The target is a Ppx/GppA phosphatase N-terminal domain-containing protein from a Bacillota bacterium.

Target sequence: MDLQGPITMLDIGGGSTEIYTGTPEGQLLGGGSAQVGAVRMLERCGSCASSIEEEIERTLWPLVQETLGHHPANLVAVGGTATSLAAIIQNLDAYSDEAVTGVSFSLEEVRDSYAKLGRLSLKERRGLPSLQAGREDVIVPGAAILVKAAELLGFSRLYISAGDLLYGSLISSCINSS

Starting minibinder: NRRRRRLERYREILEILESMSPEDFKAFFRRYVEENGADVSEEDIERRARFARDYLGVILQIFIRILERRQ

Every structure and binding outcome here is a prediction from a modeled interface, not a measurement.

If you make L56M/R70E in the starting binder, predicted binding to the target stays about where it is. Both substitutions sit in helix 3: one makes a hydrophobic side chain more flexible, and the other reverses a charge. Neither design can be placed reliably on the target, so there are no contacts to compare. The starting design remains the reference, the best design so far.

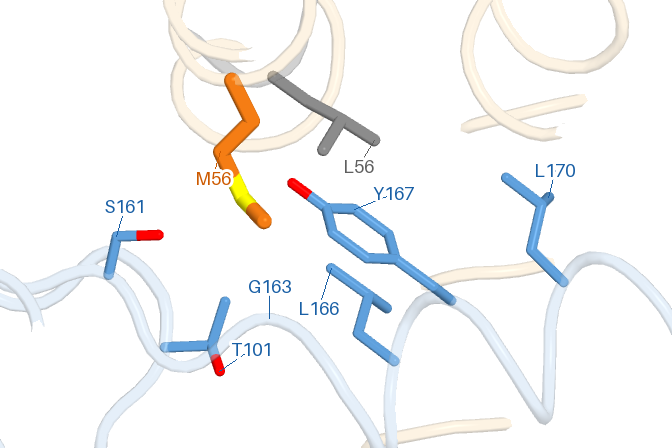
L56M near target L166, Y167 and L170, with the old side chain in gray, the new one in orange and target residues in blue. These views use one predicted model apiece and draw its polar contacts as dashes; a bond that most other predictions lack is treated as absent in the text.

If F51T/I66V were made, binding would probably be greatly improved. The binder now finds a defined position, with helix 3 setting T51 against target Y159 and V66 against target Y20. Both side chains are smaller, which may let the helix settle, though neither can be credited alone. This candidate becomes the reference.

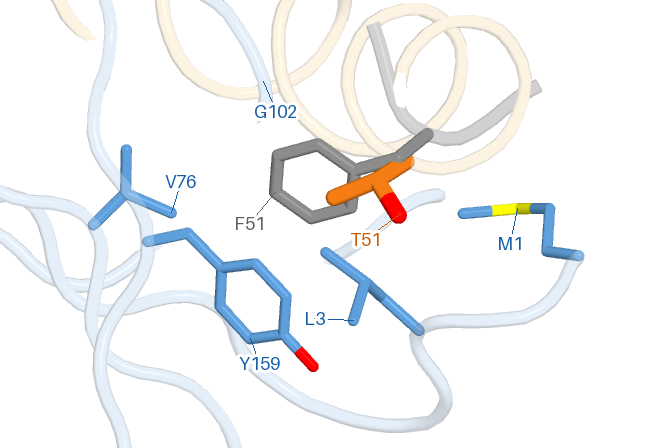
F51T with target M1, L3 and Y159.

The R9F/I13A/N36S variant's engagement with the target likely intensifies. In helix 1, R9 only grazes target D164, Y167, G168 and I171, whereas F9 rests against them, plausibly because a ring suits this largely nonpolar patch. A13 keeps target I171 but gives up Y167, which binder Y10 picks up along with a hydrogen bond to target D164. In helix 2, S36 touches target E98 without the asparagine's hydrogen bond. All three substitutions carry forward.

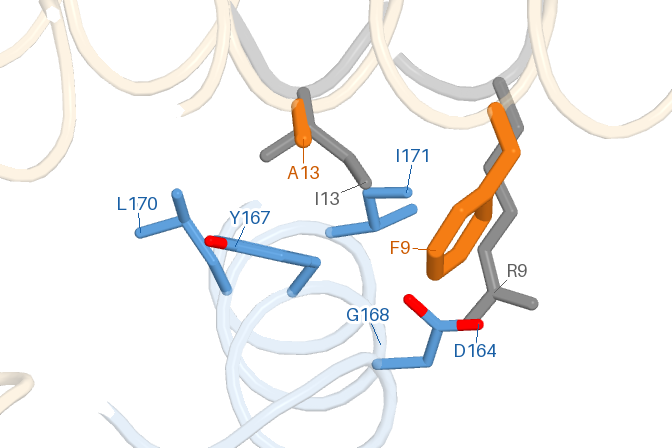
R9F and I13A with target D164, Y167, G168 and I171.

F28V/T51L/D54W is predicted to weaken binding sharply. In the reference, F28 in helix 2 lies against target S169, L170 and S173, T51 meets target L3 and Y159, and D54 hydrogen-bonds to the target's N-terminal backbone. The candidate has no dependable placement, so the loss of the ring and the added bulk near the terminus both remain suspects.

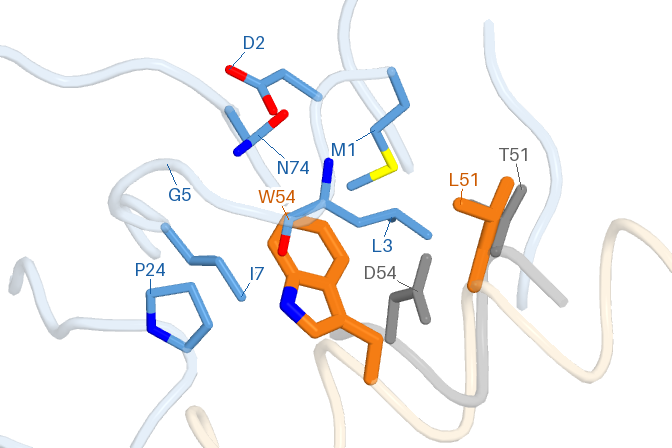
D54W and T51L with target M1, D2 and L3.

The F29S/Y55F/I59V variant is expected to lose much of its affinity. S29 in helix 2 lets go of target T101. In helix 3, F55 lacks the tyrosine hydroxyl, and the hydrogen bonds to the backbone of target G102 and I160 disappear, while V59 trades target V76 for V78. Binder R48 also loses its bonds to the target backbone. The missing polar anchors are a plausible cause, and the reference stands.

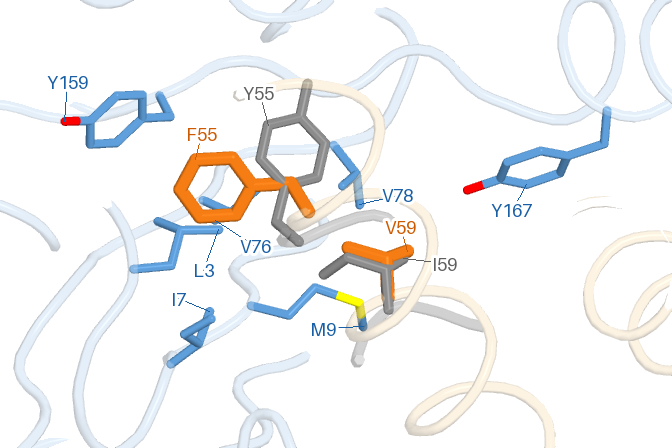
Y55F and I59V with target L3, M9, V76 and Y159.

If you make D54S/Q61N, both in helix 3, predicted binding goes up. D54 holds a negative charge close to target D2; serine probably relieves that repulsion while keeping a hydrogen bond to the backbone of target L3. The shorter N61 still touches target G26 but no longer bonds to it. Binder T51 gains a hydrogen bond to the backbone of target M1, and binder I62 reaches target L28. This is the new reference.

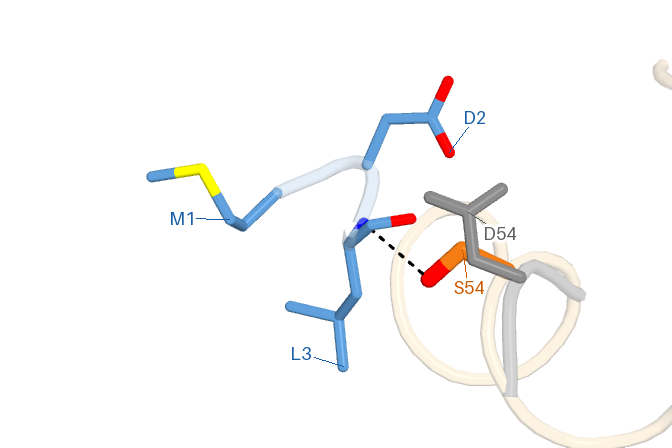
D54S beside target M1, D2 and L3.

If E12R/A52M/I59L were made, binding would probably be more or less untouched. Position 12 meets target I171 with either charge, and L59 keeps the isoleucine's contacts with target M9 and V76. M52 reaches target T101, G102 and L166, where alanine only brushes G102, but binder Y55 and F63 lose touch with target G102 and Y167, respectively. These changes may cancel out, and the reference is kept.

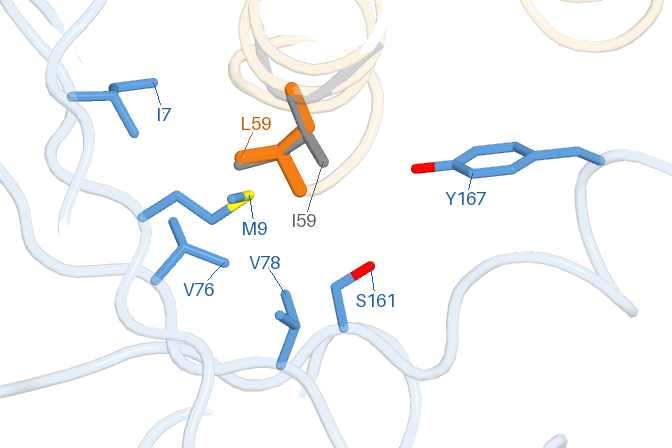
I59L with target M9, V76 and V78.

The I16A/F29Y/A52K variant's engagement likely fades a great deal. A16 in helix 1 no longer reaches target I171, and Y29 trades its packing against target T101 for a backbone hydrogen bond. K52 bonds to target S161 but brings a charge beside the target's hydrophobic L166. Binder Y10, R48 and T51 all lose hydrogen bonding, so the new bonds apparently fail to cover the cost. The candidate is dropped.

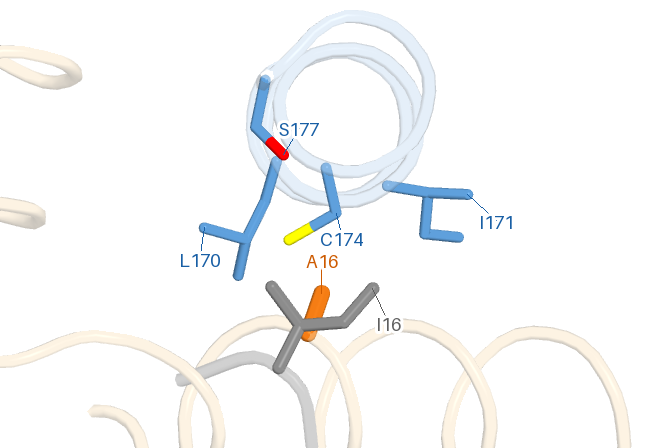
I16A with target L170, I171 and C174.

A13I/R48G severely weakens modeled binding, leaving no reliable bound arrangement. In the reference, A13 touches target I171, while R48 in helix 3 hydrogen-bonds to the backbone of target E98 and T101 and lies along G102 and V103. Glycine has no side chain to do that and tends to loosen helices. Since an earlier reference docks with I13, R48G is the likelier cause, though it is not tested alone.

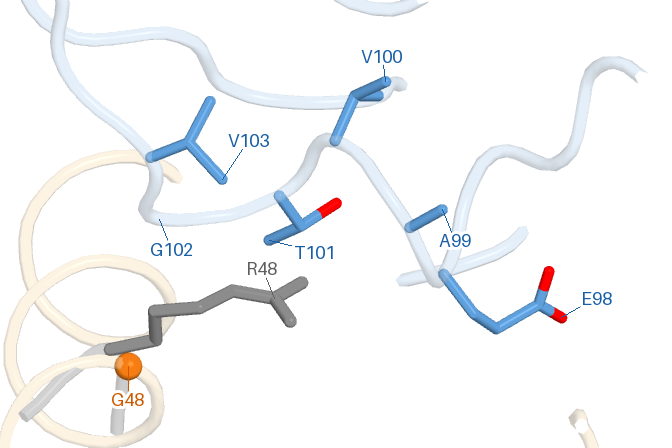
R48G, overlaid on the reference's pose, with target E98, T101, G102 and V103.

The F9M/F28M/F63M variant will, by prediction, lose a lot of affinity. Each helix gives up a ring, and each methionine covers less: M9 of the binder keeps only target I171, M28 loses target L166, and M63 loses target Y167. Binder Y10 and T51 also lose their hydrogen bonds. Hydrophobicity alone seems insufficient at one or more of these sites, and the phenylalanines stay.

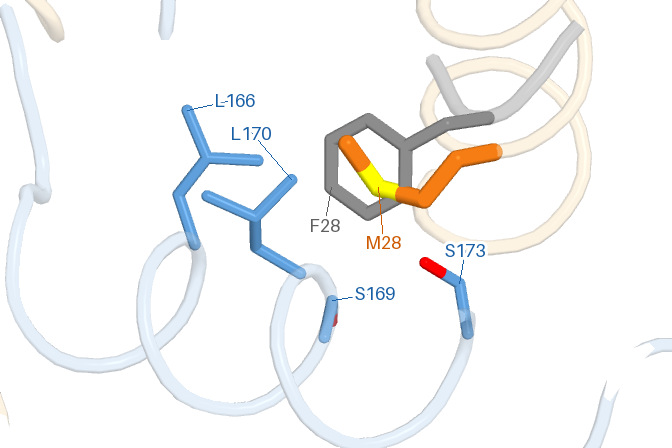
F28M with target L166, S169, L170 and S173.

If you make D39P/A52M, computed binding roughly stays put. Position 39 lies in a loop and makes no lasting target contact as either residue. M52 again reaches target T101 and G102, and again binder Y55 parts from target G102 and binder F63 from target Y167. The methionine appears to redistribute contact without a net benefit, so the reference is unchanged.

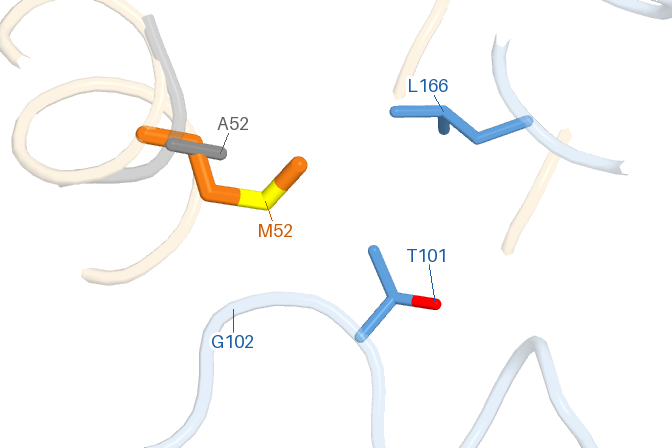
A52M with target T101, G102 and L166.

If E12A/I16L/I62L were made, binding would probably be badly compromised. A12 only skims target I171, which E12 rests against, and L16 loses target C174. In helix 3, L62 exchanges target M9 for T21. Leucine matches isoleucine in size but branches farther from the backbone, so shape may matter here, although the shortening at position 12 could also contribute. None of these is kept.

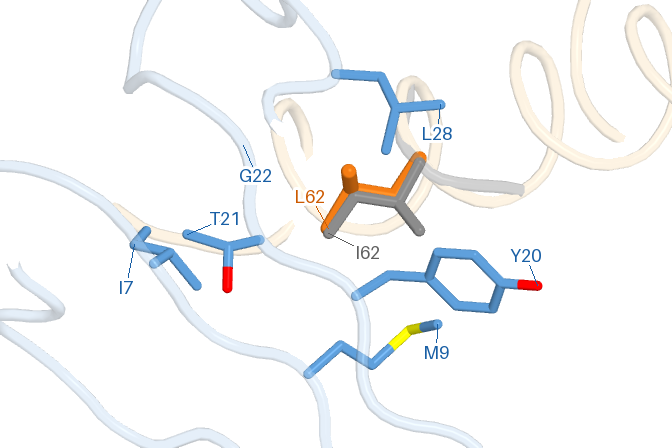
I62L with target M9, Y20, T21, G22 and L28.

The L56M/I59L variant's engagement likely remains about steady. M56 keeps the leucine's contact with target L166 and adds Y167, while L59 again sits against target M9 and V76. Both helix 3 positions seem to accept hydrophobic side chains of similar size, but the candidate does not replace the reference.

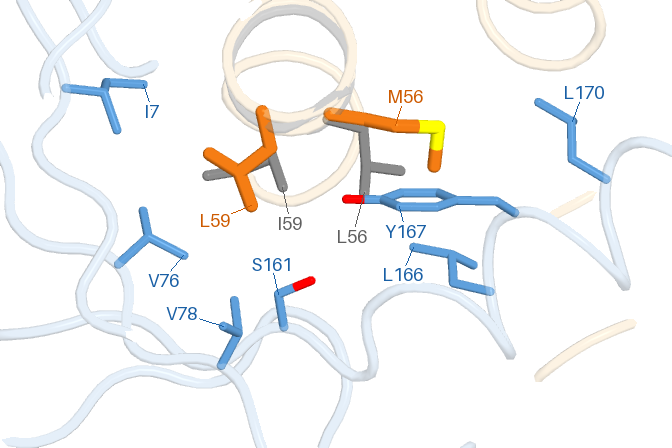
I59L and L56M with target V76, L166 and Y167.

S36L/S54L is expected to weaken binding drastically. The reference's serines sit against target E98 and target D2 and L3, respectively; with leucines, the binder has no trustworthy placement. Bulky nonpolar groups may fit poorly beside these acidic residues, but there are no new contacts to confirm it. The serines remain.

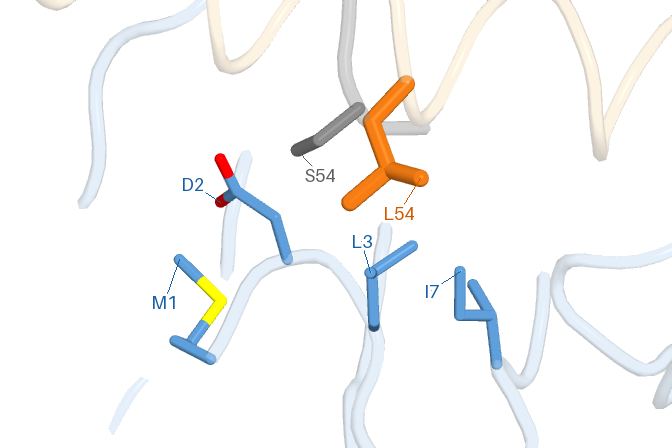
S54L with target M1, D2, L3 and I7.

The A13M/V58N variant is predicted to lose affinity by a wide margin. V58 in helix 3 nestles among target I7, G22, T23 and P24; N58 bonds to the backbone of G22 and T23 but leaves P24. M13 adds target Y167, while binder F9 loses target D164 and G168 and binder Y10 loses its bond to D164. Crowding at 13, the cost of burying an amide at 58, or both could explain this. The reference holds.

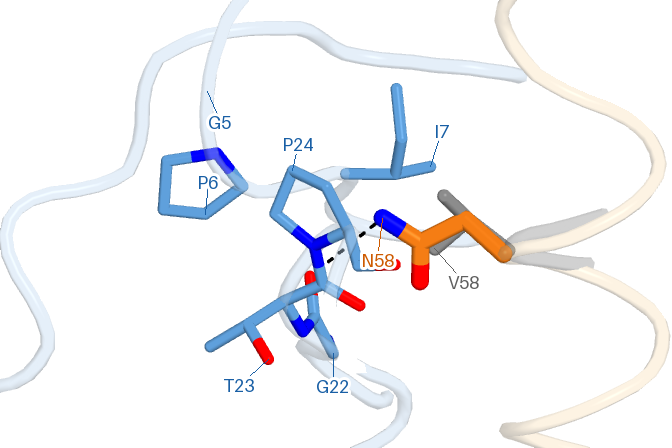
V58N with target I7, G22, T23 and P24.

If you make F9M/Y55K/F63Y, predicted binding goes down steeply, and no convincing complex forms in the model. The candidate removes the F9 ring from target Y167, puts a charge where Y55 meets target L3 and V76, and adds a hydroxyl where F63 meets target M9 and Y167. Any of these could disturb nonpolar packing, and none carries forward.

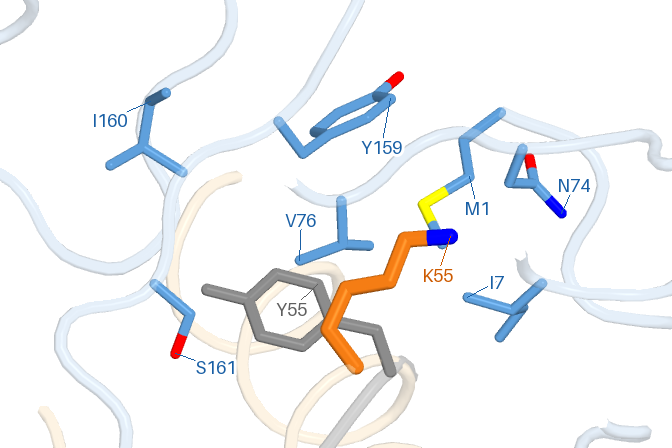
Y55K with target V76, Y159, I160 and S161.

If R50W/T51W were made, binding would probably be compromised. In helix 3, W50 leans on target M1 and D2, which arginine scarcely reaches. W51 touches target M1 and Y159 but lacks the threonine's hydrogen bond, and binder S54 loses both its contact with target D2 and its bond to L3. The large rings seem to displace a better polar fit, so the reference stays.

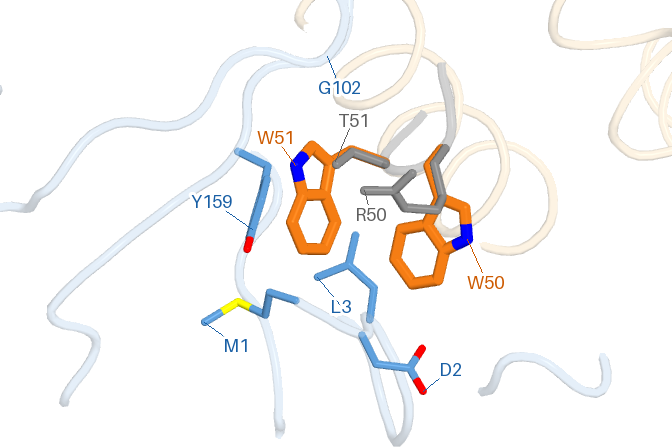
T51W and R50W with target M1, D2 and Y159.

The best design overall is the starting binder with R9F/I13A/N36S/F51T/D54S/Q61N/I66V. It has a confidently modeled interface and is predicted to bind far better than the start.

Final sequence: NRRRRRLEFYREALEILESMSPEDFKAFFRRYVEESGADVSEEDIERRARTARSYLGVILNIFIRVLERRQ

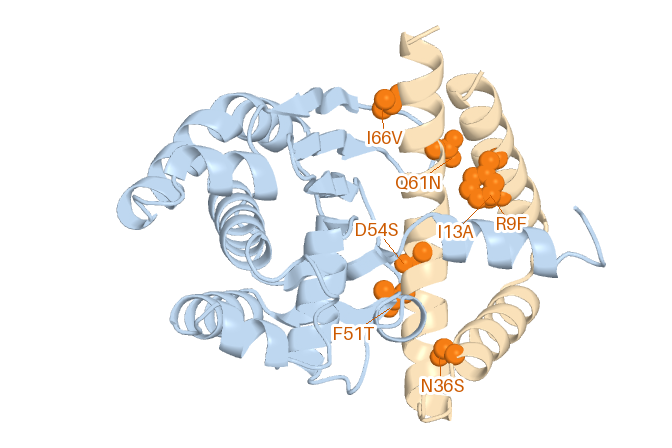
The final complex, with the target in pale blue, the binder in pale orange and side chains that differ from the start as orange spheres.

The predictions favor a binder that combines shaped hydrophobic contacts with hydrogen bonds to the target's backbone, though every candidate changes several positions, so individual preferences are inferences. Against the target helix running from D164 to S173, they favor aromatic F9, Y10 and F28, a branched I16 and a small A13. Across the target's strands, they favor nonpolar V58, I62, F63 and V66, with isoleucine or leucine at 59. Binder R48 and Y55 supply backbone hydrogen bonds, and small, uncharged, polar T51 and S54 suit the target's N-terminus.

The changes to avoid are bulk at binder positions 51 and 54, a negative charge beside target D2, methionines in place of the interface phenylalanines, and charged or polar groups at 52 and 58. Above all, the predictions favor keeping the existing anchors in place over reaching for extra contacts.